# Redesigning a minibinder against a plant HscB domain protein

The target is the co-chaperone HscB C-terminal oligomerisation domain-containing protein from Mesangiospermae.

Target sequence: MQLEGAHVDEEQTVSDPELLAEIMEIREAVEEVANPPALQQIQFQVKGSLDHWSKSFENAFKKRKFKEAITSIQRMTYYSRINEEIMRKL

Starting binder: MARRRRLSRRERQREILELYWEAYRLFLRMTRIEDETIEEVREKLRRGGSRREAREQLREMEETLLAIMREAEEIFRRIEELRRQ

Predicted starting complex, target first:
């Protein structure tokens, strides 16, 4: 069931400009690279980030840490979308 | 066989992400139940209500939260299953 939006929004106030810059750089690299070995190298890094944030989400769930859970799943979403783009090009 | 027997790698990743979002919705439900129950108990006690009834209400909340945690564990097991494909 959907939770109160205001409560969720207040816990989502943290912005991470370094993350957004990183995501933009990775997306640009994926767009420009056509070489399969180079794409696979980028994919390896992206999959590592996906693994990290999925474990972070599961831990936050178990420990009932709301802010860490939303942070983790938002990051997973960014990296998962990048990985989908990589898989489409490979 | 008329249907695809296995998800493609992209379909599998998409399903895994959707399962994590489903688990997140369970997490939100647990948070809402906890916040509402605690507020109701605080109001009851502020008005001089029964401490025994407050304790019972908190126990019922705990049982509900545990049931939701079990649902989430099933989701995490499905995620692990998909990762092994």
């Amino acid at each position: 069931m959907q939770l109160e939006g205001a409560h969720v929004d207040e816990e989502q106030t943290v912005s991470d400009p370094e993350l957004l810059a990183e995501i933009m750089e990775i997306r640009e690299a994926v767009e420009e690279v056509a070489n399969p070995p180079a794409l696979q190298q980028i994919q390896f890094q992206v999959k590592g980030s996906l693994d990290h944030w999925s474990k972070s989400f599961e831990n936050a769930f178990k420990k009932r840490k709301f802010k860490e859970a939303i942070t983790s799943i938002q990051r997973m979403t960014y990296y998962s979308r990048i990985n989908e783009e990589i898989m489409r090009k490979l | 066989m008329a249907r695809r027997r296995r998800l493609s790698r992209r379909e599998r990743q998409r399903e895994i992400l959707e399962l994590y979002w489903e688990a997140y919705r369970l997490f939100l439900r647990m948070t809402r139940i906890e916040d509402e129950t605690i507020e109701e108990v605080r109001e009851k006690l502020r008005r001089g209500g029964s401490r025994r009834e407050a304790r019972e209400q908190l126990r019922e909340m705990e049982e509900t939260l545990l049931a939701i945690m079990r649902e989430a564990e099933e989701i995490f097991r499905r995620i692990e299953e998909l990762r092994r494909q």

All structures and effects on binding are computed rather than measured, and reflect how a prediction model judges each interface.

## Round 1: Glu34Lys

With Glu34Lys, the starting design, our first baseline, is predicted to remain the better binder. Glu34, on the binder's first helix, forms a salt bridge with Arg64 in a target loop. Lysine finds no lasting partner, probably because it shares the arginine's positive charge.

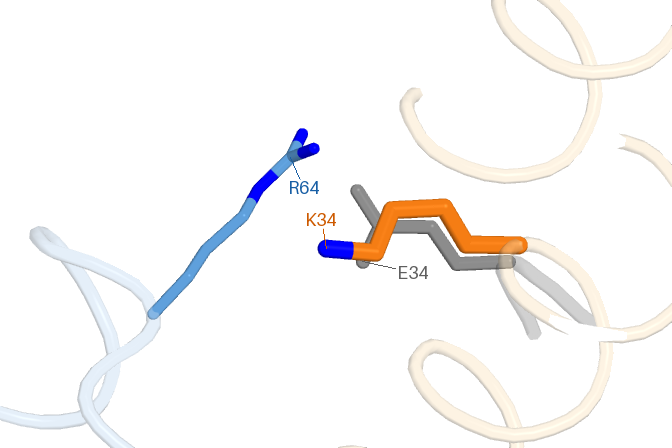
Glu34Lys near target Arg64, with the old side chain gray, the new one orange and the target's residues blue. Each close-up shows one of several predicted models, with close polar atoms joined by dashes; some don't hold up in repeat predictions, and the text doesn't count them.

## Round 2: Leu17Phe/Arg29Lys/Glu36Ala/Phe76Met

Next to the baseline, Leu17Phe/Arg29Lys/Glu36Ala/Phe76Met is predicted to bind far worse, with no reliable placement on the target. Binder positions 29 and 36 had no stable contacts, but Leu17 lay against target Met76, Thr77 and Ser80, and the second helix's Phe76 against target Phe57, Glu58 and Phe61. Disturbing both patches together may be too much.

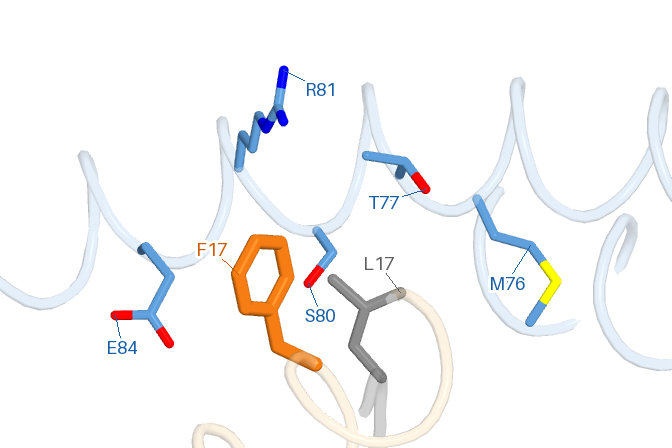
Leu17Phe beside target Met76, Thr77, Ser80, Arg81 and Glu84.

## Round 3: Arg14Leu/Arg32Phe/Glu34Gln

Put simply, Arg14Leu/Arg32Phe/Glu34Gln makes the binder stick less tightly in the model. Neutral side chains give up two salt bridges, Arg14 to target Glu84 and Glu34 to target Arg64, while position 32 stays out of contact. Binder Arg10 takes over Glu84, apparently without making up the loss.

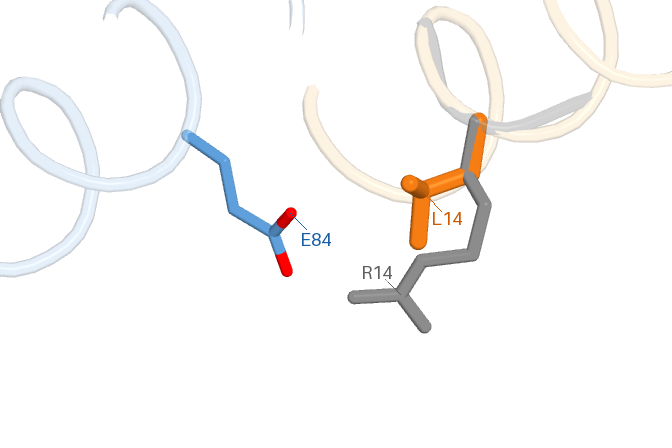
Arg14Leu near target Glu84.

## Round 4: Arg9Leu/Leu28Trp/Phe76Met

The computed outcome of Arg9Leu/Leu28Trp/Phe76Met is negative for binding. Position 9 loses a faint contact with target Met87, and Trp28 lacks the leucine's contact with target Phe66. Methionine at binder position 76 keeps target Glu58 but loses Phe57 and Phe61, suggesting that a ring suits these aromatic neighbours better. The binder also moves, breaking Gln13's hydrogen bonds to target Ser80.

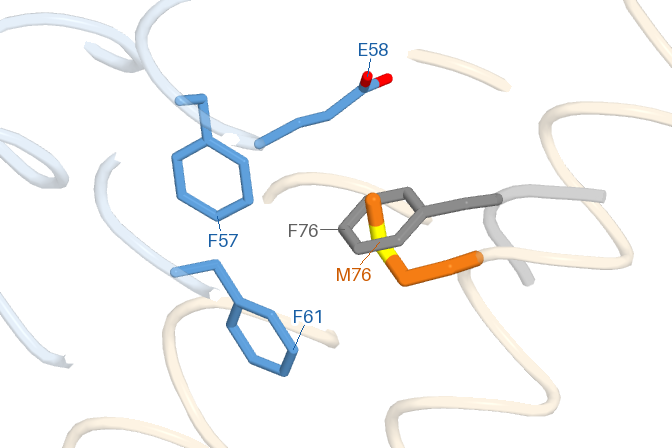
Phe76Met beside target Phe57, Glu58 and Phe61.

## Round 5: Glu22Met/Tyr24Glu/Arg83Lys

If Glu22Met/Tyr24Glu/Arg83Lys goes ahead, the baseline is expected to be much the better binder. The model cannot dock the variant with confidence. Glu22 had no regular partner, Arg83 hydrogen-bonded to target Ser54, and Tyr24 covered target Phe57, Ile70 and Ile73. Trading that ring for a charge may hurt here, though the replacements cannot be separated.

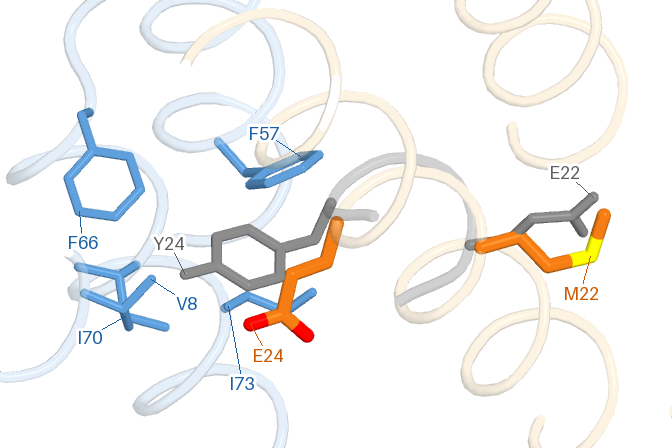
Tyr24Glu and Glu22Met overlaid on the earlier pose, with target Val8, Phe57, Phe66, Ile70 and Ile73.

## Round 6: Gln13Arg/Trp21Ala/Tyr24His/Phe76Asn

The Gln13Arg/Trp21Ala/Tyr24His/Phe76Asn variant is modelled as binding far worse than the baseline, and its position is uncertain. Gln13 had hydrogen-bonded to target Ser80 and Asn83, and Trp21 to target Thr77. Three aromatic interface residues become smaller or more polar at once, probably removing too much nonpolar cover from the target's Phe57, Phe61 and Ile73.

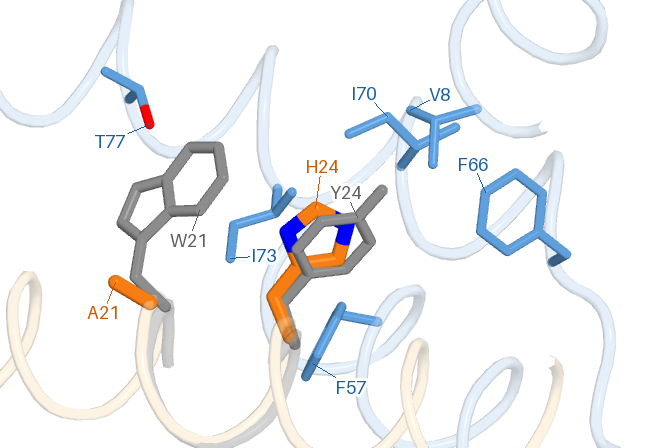
Tyr24His and Trp21Ala overlaid on the earlier pose, with target Phe57, Ile70, Ile73 and Thr77.

## Round 7: Leu17Met/Trp21His/Ile68Leu

Leu17Met/Trp21His/Ile68Leu is predicted to make the binder hold more tightly. Flexible Met17 keeps target Met76 and Ser80, though not Thr77. His21, with a smaller nitrogen-bearing ring, preserves the tryptophan's contact with target Ile73 and hydrogen bond to Thr77. Position 68 stays off the interface, while binder Thr31 gains target Phe66. No single replacement can take the credit, and all three enter the baseline.

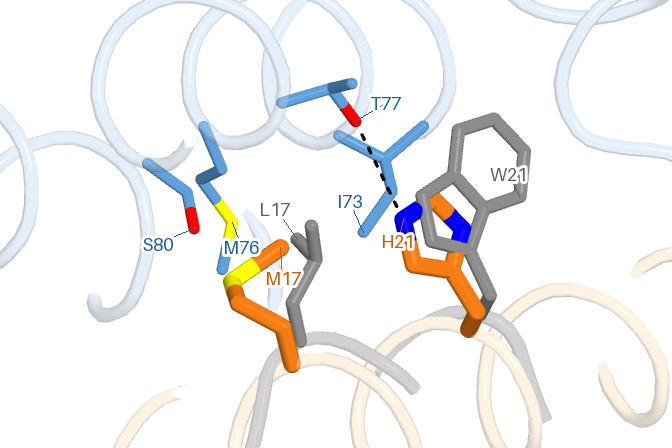
Leu17Met and Trp21His beside target Ile73, Met76, Thr77 and Ser80.

## Round 8: Gln13Asn/Leu28Lys/Arg29Glu/Glu34Phe

For Gln13Asn/Leu28Lys/Arg29Glu/Glu34Phe, the computed effect on binding is strongly negative, and no convincing complex emerges. Position 29 had no stable contact. The other replacements shorten the side chain that reached target Ser80 and Asn83, charge the one that met Phe66, and remove the acid paired with Arg64. Any could contribute.

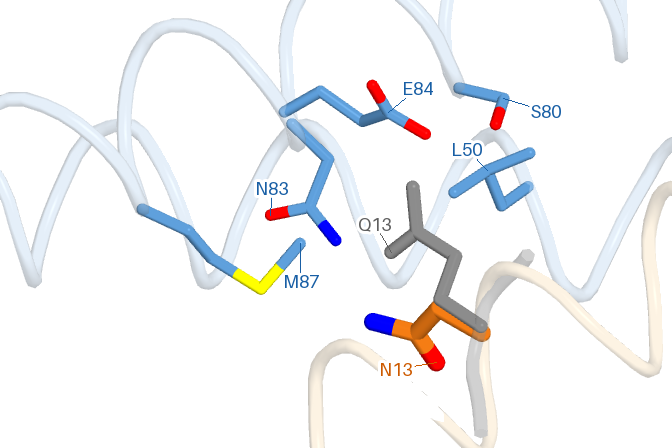
Gln13Asn overlaid on the earlier pose, with target Ser80, Asn83, Glu84 and Met87.

## Round 9: Arg25Ala/Glu34Val/Ala72Arg

Should Arg25Ala/Glu34Val/Ala72Arg go ahead, the baseline is predicted to bind far better. The variant has no trustworthy placement. Arg25 had no regular partner, but valine cannot replace Glu34's salt bridge to target Arg64, and a long, charged arginine may not fit where Ala72 nestled against target Phe61.

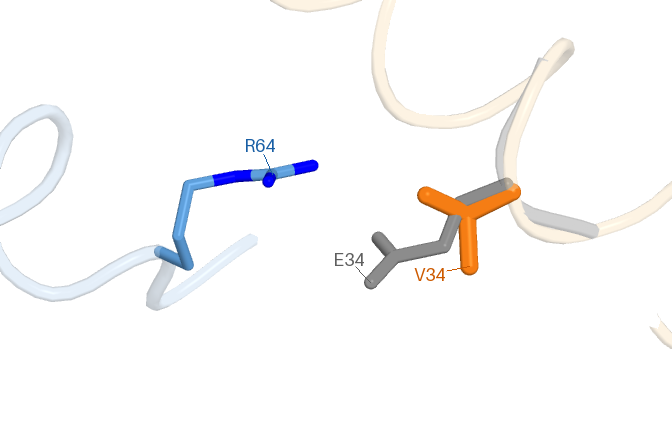
Glu34Val overlaid on the earlier pose, near target Arg64.

## Round 10: Tyr24Glu

Compared with the baseline, Tyr24Glu is expected to bind worse. Glutamate leaves the tyrosine's nonpolar partners, target Phe57, Ile70 and Ile73, and hydrogen-bonds to Gln74. As the binder moves, its Met17 loses target Met76 and its Tyr20 loses Ser54 and Phe57. In this setting, the ring seems to help seat the helix.

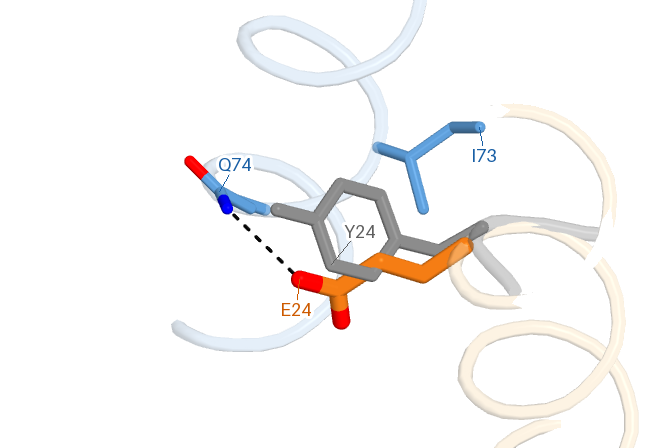
Tyr24Glu near target Ile73 and Gln74, with the old binder overlaid on the new pose.

## Round 11: Met17Leu/Glu34Trp/Leu65Glu

In short, Met17Leu/Glu34Trp/Leu65Glu makes the binder stick far less tightly in the model. Leu17 keeps target Ser80 but loses Met76, and Trp34 finds no partner. Glu65, replacing a leucine that only grazed target Arg64, takes over the salt bridge. Supplying that charge pair from elsewhere is not enough to rescue this combination.

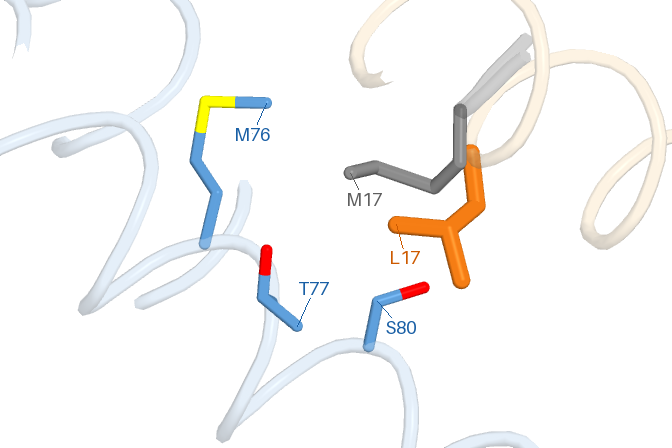
Met17Leu beside target Met76, Thr77 and Ser80.

## Round 12: Phe27Leu

The computed outcome of Phe27Leu is positive for binding. Leucine keeps target Phe61, Phe66 and Ala69 and gives up Arg64. Binder Met30 now reaches Phe66 and binder Glu62 pairs with Arg64, although Gln13 loses its hydrogen bonds. The smaller side chain may let its neighbours settle around the target's rings. This variant becomes the baseline.

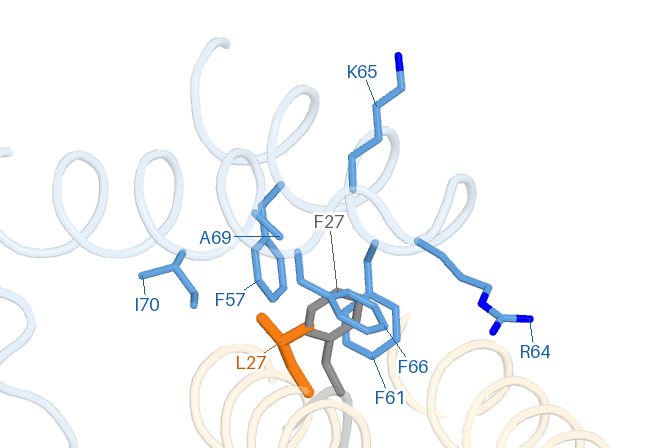
Phe27Leu among target Phe57, Phe61, Arg64, Phe66 and Ala69.

## Round 13: Leu26Phe

If Leu26Phe is adopted, the baseline is expected to be by far the better binder. Leu26 only brushes target Phe61, and phenylalanine makes no lasting contact. Binder Gln13 and Arg83 even gain hydrogen bonds, so the contacts do not explain the large drop.

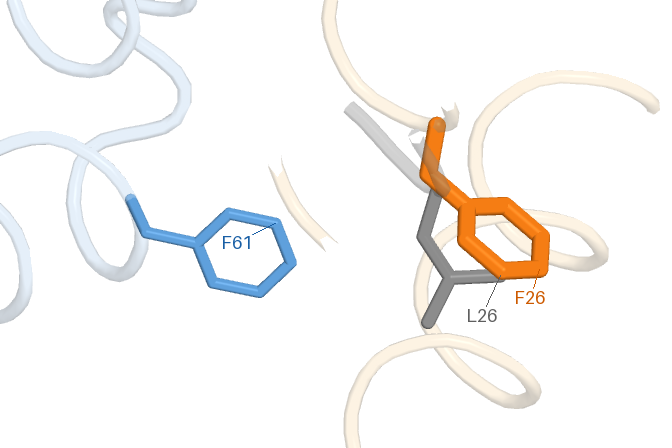
Leu26Phe near target Phe61.

## Round 14: Tyr20Leu/Leu27Ile/Met30Arg/Ala72Ser

Against the baseline, Tyr20Leu/Leu27Ile/Met30Arg/Ala72Ser is predicted to bind far worse. The binder docks differently: Leu20 lacks the tyrosine's hydrogen bond to target Glu58, Ile27 moves to target Ile73 and Met76, Arg30 pairs with Glu84, and Ser72 touches nothing consistently. Binder positions 27, 30 and 72 all abandon target Phe61, suggesting that their nonpolar cluster anchored the earlier arrangement.

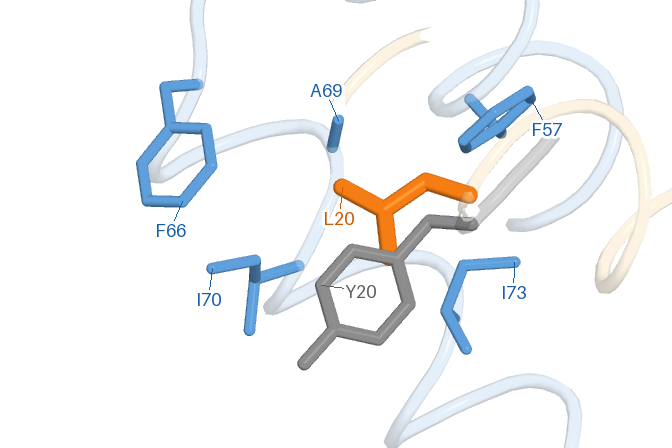
Tyr20Leu near target Phe57, Phe66, Ile70 and Ile73, with the old binder overlaid on the new pose.

## Round 15: Tyr20Val/Ala23Glu/Tyr24Leu

Put simply, Tyr20Val/Ala23Glu/Tyr24Leu loosens the binder's predicted grip. Tyr20 spanned target Ser54, Phe57, Glu58 and Met76, whereas the short valine reaches only Thr77. Glu23 brings a charge against nonpolar target Phe57 and Ile73, and position 24 trades Ile70 for Gln74. Smaller side chains at 20 and 24 may leave the displaced helix less well supported.

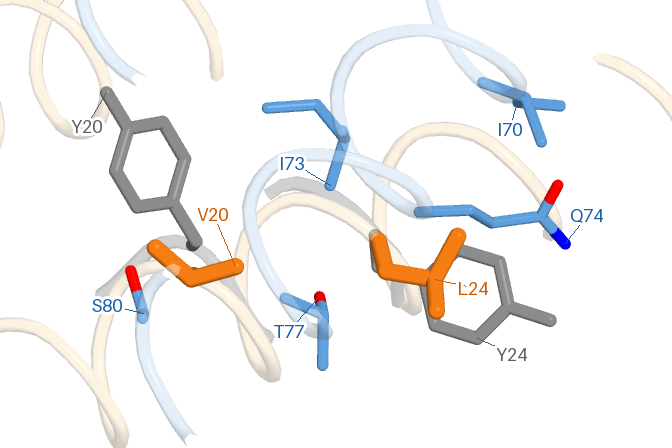
Tyr20Val and Tyr24Leu near target Ile70, Ile73, Gln74 and Thr77, with the old binder overlaid on the new pose.

## Round 16: Met17Leu/Leu27Phe/Glu62Arg/Phe76Arg

Met17Leu/Leu27Phe/Glu62Arg/Phe76Arg comes out negative for computed binding. Phe27 touches more of the target and Arg76 pairs with target Glu58. However, Leu17 loses target Met76, Arg62 cannot pair with target Arg64, and repositioning pulls binder Tyr20 off Ser54, Phe57 and Glu58. These losses seem to outweigh the gains.

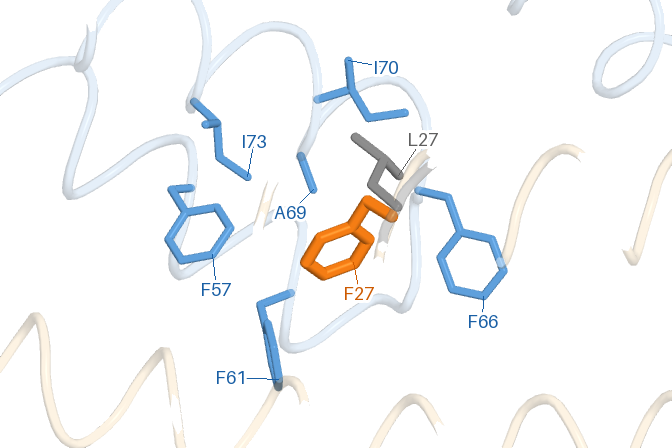
Leu27Phe among target Phe57, Phe61, Phe66 and Ile70, with the old binder overlaid on the new pose.

## Round 17: Arg3Pro/Leu66Asp/Phe76Tyr

With Arg3Pro/Leu66Asp/Phe76Tyr, the baseline is predicted to be outperformed. Position 3, in a binder loop, stays clear of the target. Asp66 turns an unengaged position into a salt bridge with target Arg64. Tyr76 keeps a ring against target Phe57 and Glu58 and adds hydrogen bonds to Ser54. Either polar gain could help, even though the binder moves and Met17 loses target Met76 and Ser80. All three replacements carry forward.

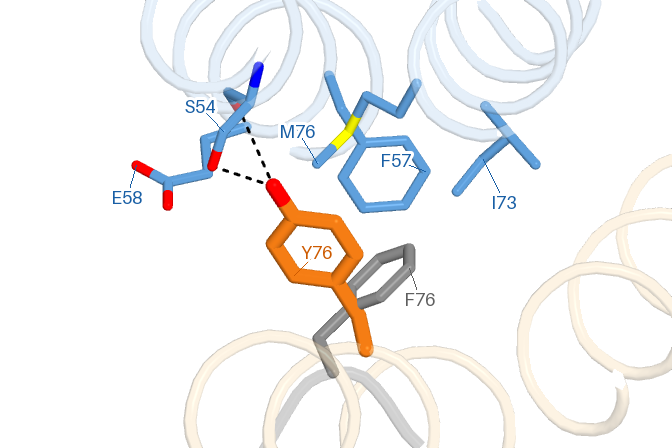
Phe76Tyr near target Ser54, Phe57, Glu58 and Met76, with the old binder overlaid on the new pose.

## Round 18: Ala23Ile/Tyr24Glu/Thr31Ala/Arg83Lys

Next to the baseline, Ala23Ile/Tyr24Glu/Thr31Ala/Arg83Lys is modelled as binding better, and it is kept. Ile23 rests on target Phe57, where alanine only skimmed Ile73. Position 24 exchanges target Glu11, Gln12, Ile70 and Gln74 for Ile73, Ala31 retains Lys67, and Lys83 hydrogen-bonds to Ser54 in place of the arginine's salt bridge to Asp51. The binder resettles, returning Met17 to target Met76 and Ser80. Tyr24Glu lowered predicted binding on its own in round 10, so context appears to matter, with Ile23 perhaps supplying the missing nonpolar bulk.

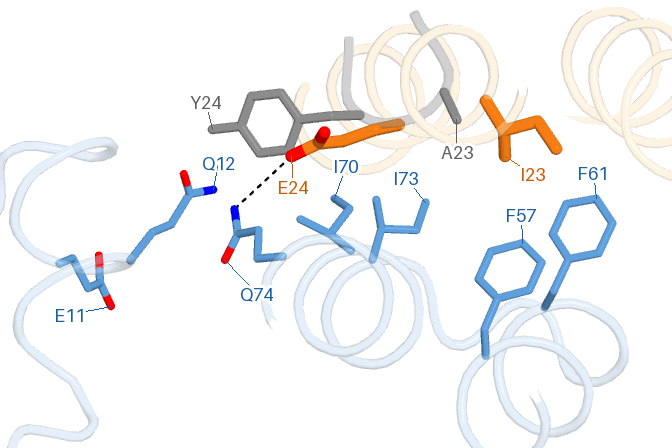
Tyr24Glu and Ala23Ile near target Glu11, Gln12, Phe57, Ile70, Ile73 and Gln74.

## What the target wants

The round 18 design is the best overall, with a confidently modelled interface and far better predicted binding than the start.

Final binder: MAPRRRLSRRERQREIMELYHEIERLLLRMARIEDETIEEVREKLRRGGSRREAREQLREMEETLDALMREAEEIYRRIEELKRQ

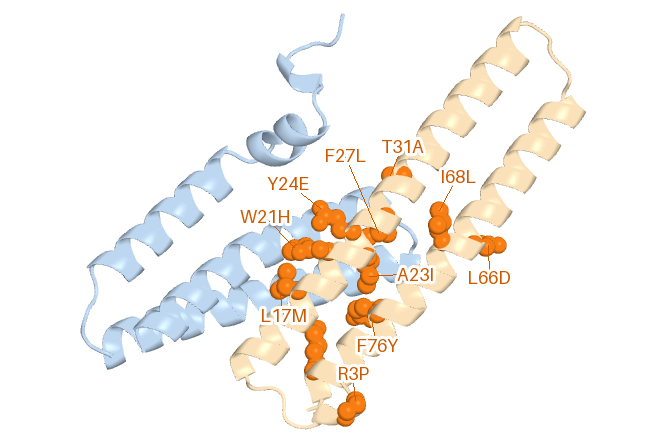
The final complex, with the target pale blue, the binder pale orange and side chains that differ from the start as orange spheres.

The predictions favor nonpolar cover for the target's Phe57, Phe61, Phe66, Ile70, Ile73 and Met76. The binder supplies it through Met17, Tyr20, Ile23, Leu27, Leu28 and Met30 on its first helix, and Leu65, Met69, Ala72 and Tyr76 on its second. Rings appear to suit binder positions 20 and 76, while leucine beats phenylalanine at 27 and, for unclear reasons, at 26.

Around this core, the favored design offers hydrogen bonds to target Ser54, from Tyr20 and Lys83, and to Thr77, from His21. Acids meet the target's positive loop and helix edge, with binder Asp66 pairing with Arg64 and Asp35 with Lys67. Every variant that replaces binder Glu34 does worse, although it ends up against target Phe66.

The predictions argue against positive charge facing target Arg64, charged or polar replacements at binder positions 30 and 72, and stripping several aromatic residues together. Most of this evidence comes from combined replacements, and position 24 shows that a side chain is best judged alongside its neighbours.